# Editing a minibinder against a DUF6894 protein

The target is a DUF6894 domain-containing protein from a Hyphomicrobiaceae bacterium.

Target sequence: MRRRYFFHVKRGQVTILDQEGVELADIREAAREAARRGWEIAAHEALNGAPAGAGKIIIDDEWCTVLELPLQDIVDDRLPKVQPR

Starting binder sequence: SKKYYTLEELKKQLRDIIDKNMKEVKKFEKEGIEKAEVSFNLDLSNATKEDIEEILDIFDKAHQEFKKIKGVSLTMIFEGEGIVVKSFTYKKEN

Modelled complex:
Amino acid sequence: MRRRYFFHVKRGQVTILDQEGVELADIREAAREAARRGWEIAAHEALNGAPAGAGKIIIDDEWCTVLELPLQDIVDDRLPKVQPR
Amino acid sequence: SKKYYTLEELKKQLRDIIDKNMKEVKKFEKEGIEKAEVSFNLDLSNATKEDIEEILDIFDKAHQEFKKIKGVSLTMIFEGEGIVVKSFTYKKEN
């Protein structure tokens, strides 16, 4: 709760900025939130017949970019329950 | 080639990468170099979700240490299908 993270969504050359952000404890929680948001994007696109989810979530804190997560990597993690190690 | 690393090996690789980056940052600071970017890769292709969370914890602690140095950042970038490629970049000019 002591750090504000911003979750920007980049698709092609367009980046939709998260101007509000959310307070989270650390980068692990930021990665989990990004995964949740990435799944929401993927689900929304599937329902609307949109093109495959090429793009990434760019996570900033108040100083710099901390993580970049491709949407494809988020979707692939959706199957860890059935995925062999 | 397909080499799988244990969690302990991945942790060591990450700590070594962080250590190298910190040494380069201190060198750049001493030499007055205004801009530098350093990238290293970590193969997470066989890491579990729990393994990745431990890696992120180490990275979080390192990131907080790097933020103490003005104008420096440390970023982790996930890339590749089933393989996570991480780059550590920092800038001195800020």

The structures and binding changes described here all come from computer predictions, not laboratory measurements.

## Round 1

What does tyrosine in place of Phe59 do in the binder's second helix?

The modelled interaction gets stronger, and the edit is kept. Phenylalanine rests against target Ile27. In a shifted pose, tyrosine keeps that contact, reaches target Val66 and Leu67, and hydrogen-bonds to the Val66 backbone. The gain probably comes from adding a hydroxyl anchor while retaining the aromatic ring.

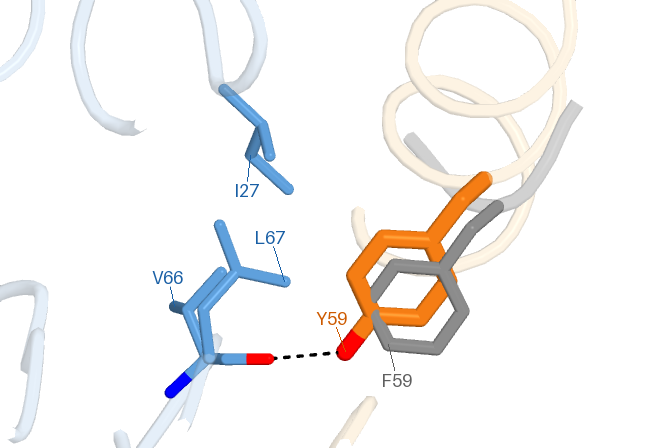
Tyrosine (orange) in place of Phe59 (gray), with target Ile27, Val66 and Leu67 (blue). In every panel, a dashed line is a polar contact in that particular model; a bond that most other predictions lack is treated as absent in the text.

## Round 2

How does tryptophan fare in place of Thr75, on the binder's second strand?

It ranks far worse than the best design so far and is dropped. Threonine touches target Thr65 and hydrogen-bonds to its backbone, whereas the variant cannot be placed reliably. Either the missing hydroxyl or the added bulk could be responsible.

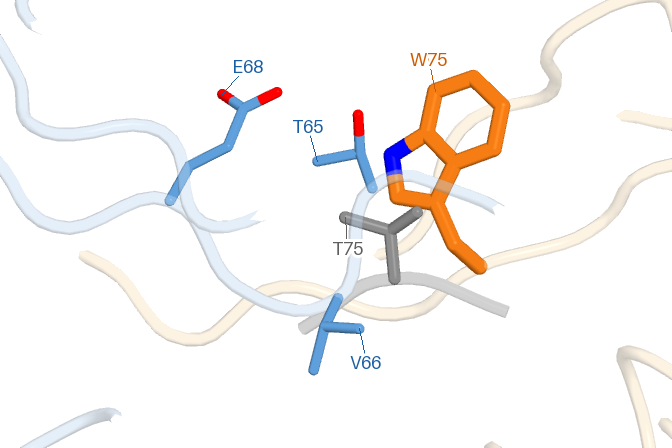
Tryptophan in place of Thr75, overlaid on the earlier pose, with target Thr65, Val66 and Glu68.

## Round 3

What about isoleucine in place of the same Thr75?

This too is predicted to impair binding severely, so threonine stays. Again, no dependable pose emerges. Isoleucine is branched like threonine and only a little larger, so the two edits together suggest that the hydroxyl's bond to target Thr65 matters.

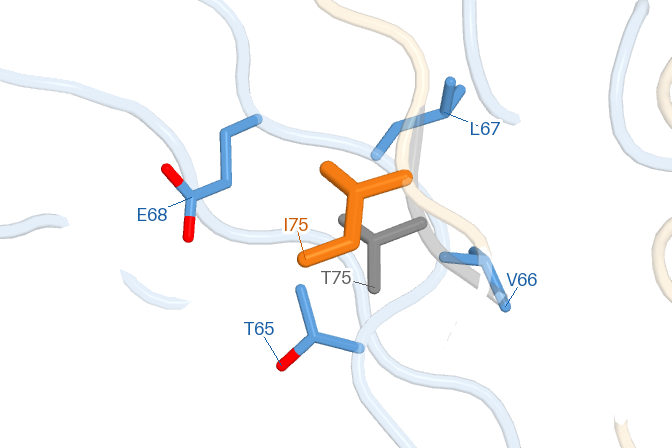
Isoleucine in place of Thr75, with target Thr65, Val66, Leu67 and Glu68.

## Round 4

What happens with histidine in place of Met76, tyrosine in place of Ile77 and histidine in place of Gly80, all on the binder's second strand?

The combination ranks far worse and is discarded. Met76 pairs its backbone with target Val66 and Glu68 and lies against Leu67. Binder Ile77 meets target Glu68, while Gly80 only grazes the target. The variant's pose is uncertain. Disturbed strand pairing is plausible, but no single edit can be blamed.

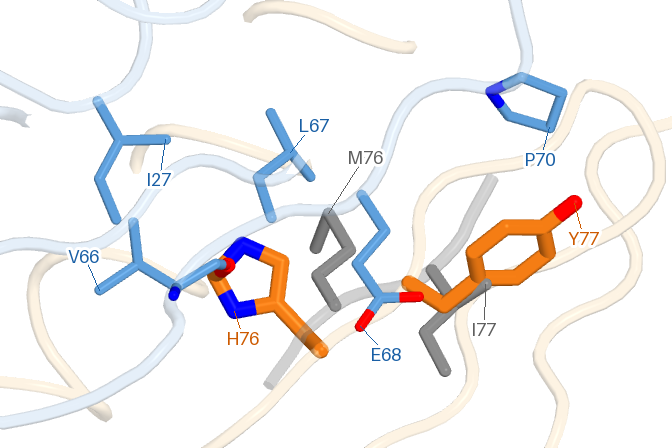
Histidine and tyrosine in place of Met76 and Ile77, with target Val66, Leu67 and Glu68.

## Round 5

What is the effect of isoleucine in place of Lys86, on the binder's third strand?

It is predicted to improve binding and is carried forward. Neither residue consistently touches the target, and elsewhere binder His63 loses contact with target Cys64. The contacts do not explain the gain.

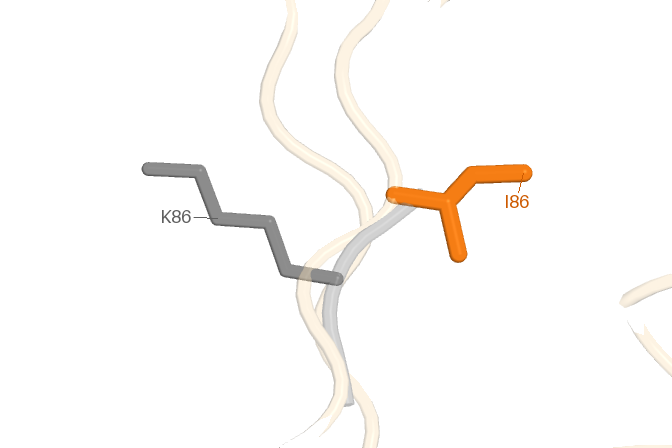
Isoleucine in place of Lys86, with no target residue near enough to show.

## Round 6

How does valine in place of Glu53, on the binder's second helix, compare?

The ranking stays about the same, and Glu53 remains. A salt bridge to target Arg32 gives way to nonpolar contact with target Pro80. Binder Leu44 also gains a backbone hydrogen bond to target Arg78, and binder Asp57 meets target Arg28. These gains may offset the loss.

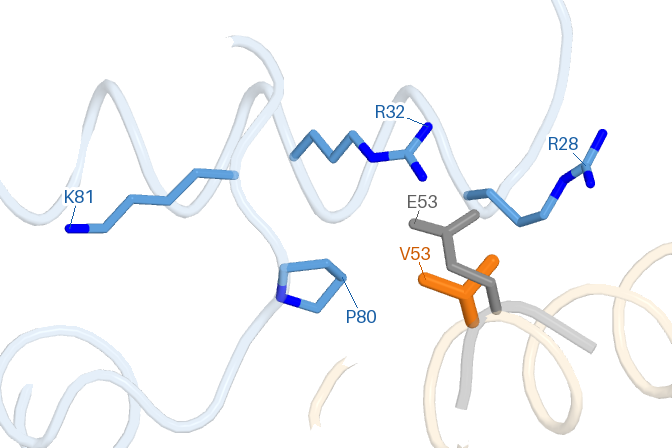
Valine in place of Glu53, with target Arg28, Arg32 and Pro80.

## Round 7

What follows from tyrosine in place of Phe66, in the same helix?

The edit is predicted to be harmless but no help, and is left out. Phenylalanine only brushes target Trp63, and tyrosine makes no lasting contact. Unlike at position 59, the added hydroxyl appears to find no partner on the target.

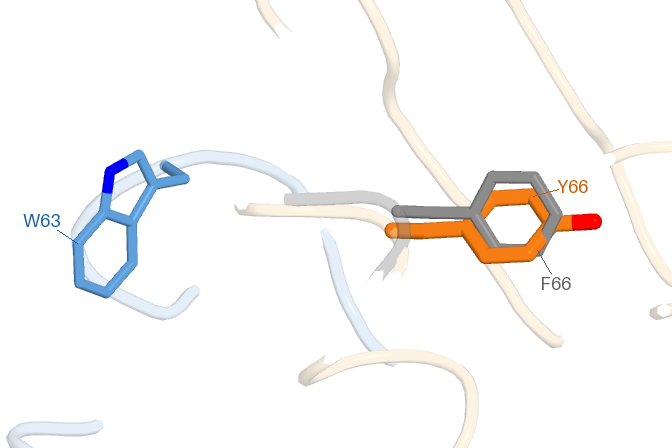
Tyrosine in place of Phe66, with target Trp63.

## Round 8

How does the binder respond to glutamate in place of Leu56, alanine in place of Asp60 and threonine in place of Gly80?

The modelled interaction gets much weaker, and none is kept. On the second helix, Asp60 forms a salt bridge with target Arg3 and a hydrogen bond to the Ile27 backbone, while Leu56 skims target Ile27, Arg28 and Ala31. Gly80 hardly reaches target Asp73. The variant has no reliable pose. Losing Asp60's bonds or putting charge in a nonpolar spot could hurt, but the effects cannot be separated.

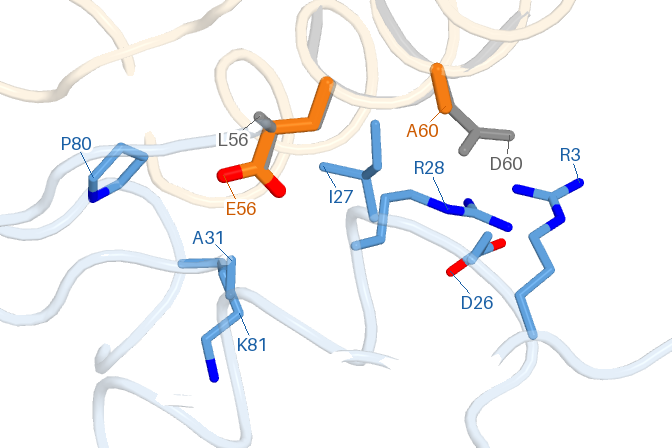
Alanine and glutamate in place of Asp60 and Leu56, overlaid on the earlier pose, with target Arg3, Ile27 and Arg28.

## Round 9

What comes of histidine in place of Asp60, valine in place of Phe78 and aspartate in place of Glu81?

Together they are predicted to be very harmful and are dropped. Phe78, on the binder's second strand, sits against target Leu67, Leu69 and Leu79, while loop residue Glu81 is peripheral. No trustworthy pose results. Shrinking Phe78 and removing Asp60's negative charge are both plausible causes.

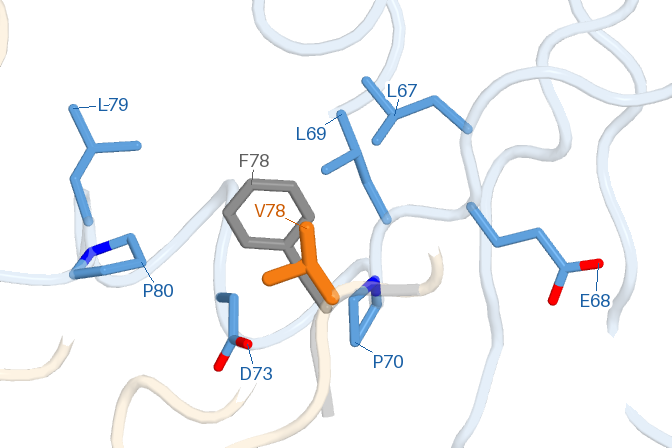
Valine in place of Phe78, with target Leu67, Leu69 and Leu79.

## Round 10

Where does glutamate in place of Lys49, on the binder's second helix, rank?

It is about level with the best design so far, so Lys49 stays. Both residues touch target Lys81, and glutamate adds a hydrogen bond to its backbone. Binder Asp57 also meets target Arg28. A bond near the target's end may add little because that stretch could be mobile.

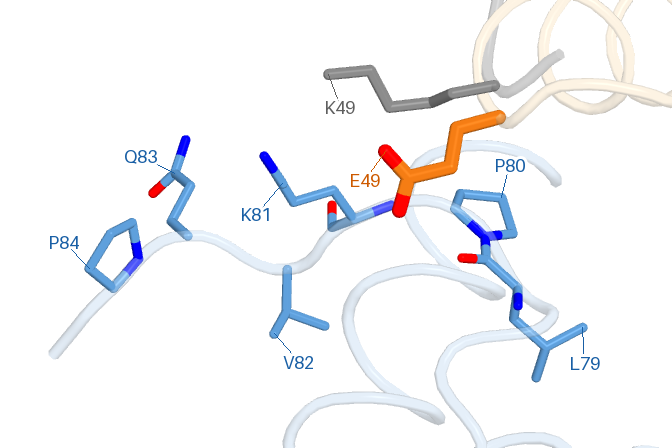
Glutamate in place of Lys49, with target Pro80, Lys81 and Val82.

## Round 11

What results from tryptophan in place of Lys49, phenylalanine in place of Ser73 and tyrosine in place of Met76?

Binding is predicted to be greatly impaired, and the set is discarded. Binder position 49 moves from target Lys81 to Leu79, position 73 still touches target Cys64, and position 76 keeps its backbone pairing and contact with target Leu67. Such similar contacts leave the drop unexplained.

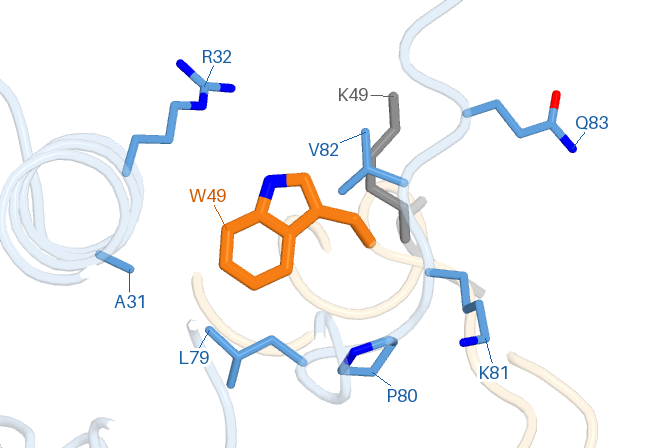
Tryptophan in place of Lys49, with target Leu79, Pro80 and Lys81.

## Round 12

What does glycine in place of Glu81 do in the binder's loop?

The modelled interaction is essentially unchanged, and Glu81 remains. Glutamate grazes target Asp73 and Arg78, and glycine grazes only Asp73, so this side chain seems to contribute little.

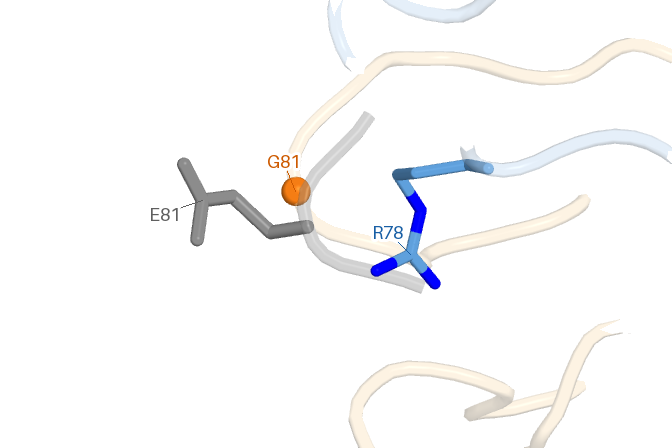
Glycine in place of Glu81, with target Arg78.

## Round 13

How does the binder fare with lysine in place of each of Glu54, Ser73 and Ser87?

It ranks better, and all three edits are kept. Lys73 touches target Cys64 as serine does. Positions 54, in the second helix, and 87, in the third strand, have no stable target contact before or after. Added positive charge might complement the target's acidic residues, but no new contact shows this, and no one edit can take the credit.

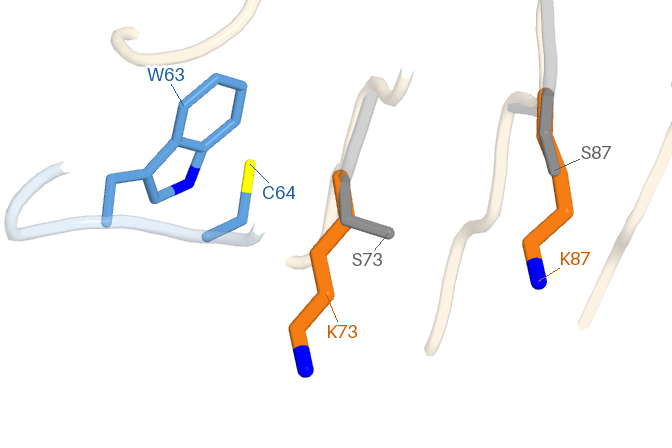
Lysines in place of Ser73 and Ser87, with target Trp63 and Cys64.

## Round 14

What happens with glutamate in place of Leu74, on the binder's second strand?

The modelled interaction gets weaker, so leucine stays. Leucine lightly touches target Trp63 through Val66. Glutamate loses the touch on Trp63, although binder His63 gains a hydrogen bond to target Asp61. These small changes explain little, but a charge here may disturb the binder's own packing.

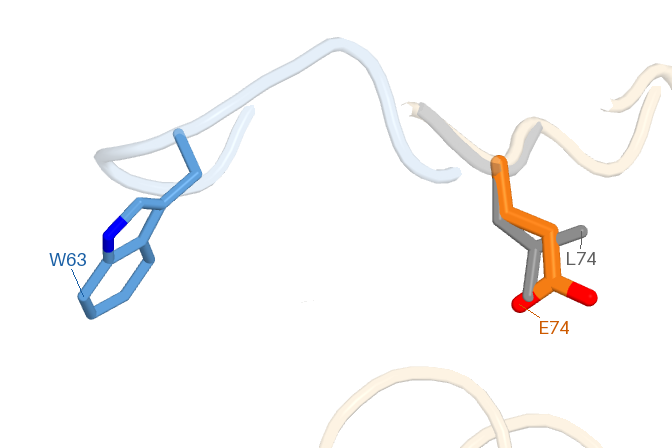
Glutamate in place of Leu74, with target Trp63.

## Round 15

What is the effect of aspartate in place of the binder's Phe78?

It is predicted to be harmful and is dropped. The backbone bond to target Glu68 and contact with Leu69 survive. However, aspartate trades target Leu67 and Leu79 for Pro70 and the like-charged Asp73. Lost hydrophobic contact and repulsion probably both contribute.

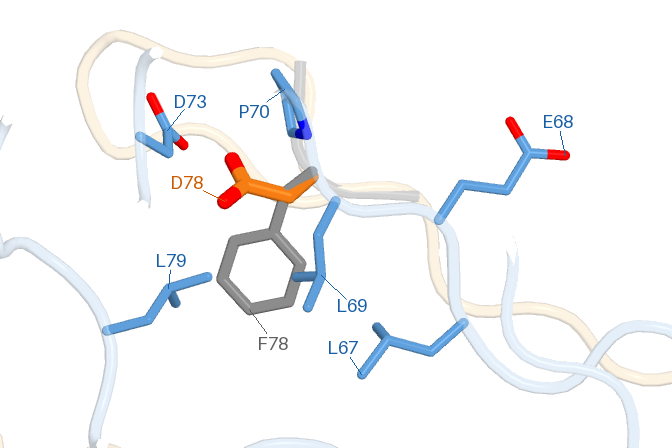
Aspartate in place of Phe78, with target Leu67, Leu69, Asp73 and Leu79.

## Round 16

What comes of glutamate in place of Asp51, valine in place of Ile77 and lysine in place of Ile83?

The ranking hardly moves, and none is kept. Valine preserves the contact with target Glu68, and binder positions 51 and 83 make no consistent contact either way. Binder Ser45 gains a backbone hydrogen bond to target Arg78, perhaps offset by binder Lys49 approaching the like-charged target Lys81.

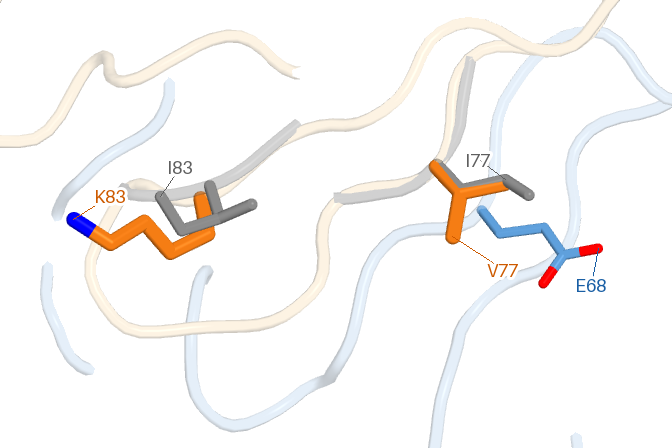
Valine and lysine in place of Ile77 and Ile83, with target Glu68.

## What the predictions favor

The best design overall comes from round 13. It carries Lys54, Tyr59, Lys73, Ile86 and Lys87, and ranks far better than the start.

Its sequence: SKKYYTLEELKKQLRDIIDKNMKEVKKFEKEGIEKAEVSFNLDLSNATKEDIEKILDIYDKAHQEFKKIKGVKLTMIFEGEGIVVIKFTYKKEN

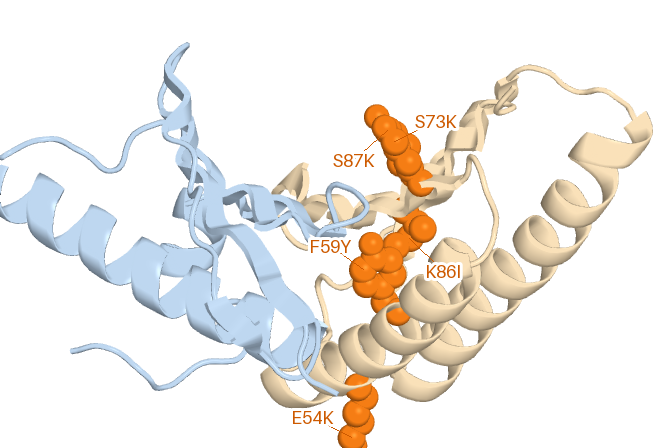
The final complex, with the target pale blue, the binder pale orange and side chains that differ from the start as orange spheres.

The predictions favor a binder strand that pairs with target Val66 and Glu68 through the backbones of positions 76 and 78. They favor threonine at 75 to hydrogen-bond with target Thr65, and a large hydrophobic residue at 78 against target Leu67, Leu69 and Leu79. Binder Met76 also covers Leu67, and is replaced only in combinations, all ranking far worse.

On the binder's helix, they favor tyrosine at 59, with its ring on target Ile27 and its hydroxyl at the Val66 backbone. Aspartate at 60, facing target Arg3, also looks valuable, though that evidence comes from combined edits. Binder positions 49, 53, 66 and 81 tolerate the single edits tried. Ile86 and the lysine trio are predicted to help for reasons the contacts do not reveal.

The predictions argue against removing the hydroxyl at 75, putting acidic residues at 74 or 78, and adding aromatic residues at 49, 73 and 76 together.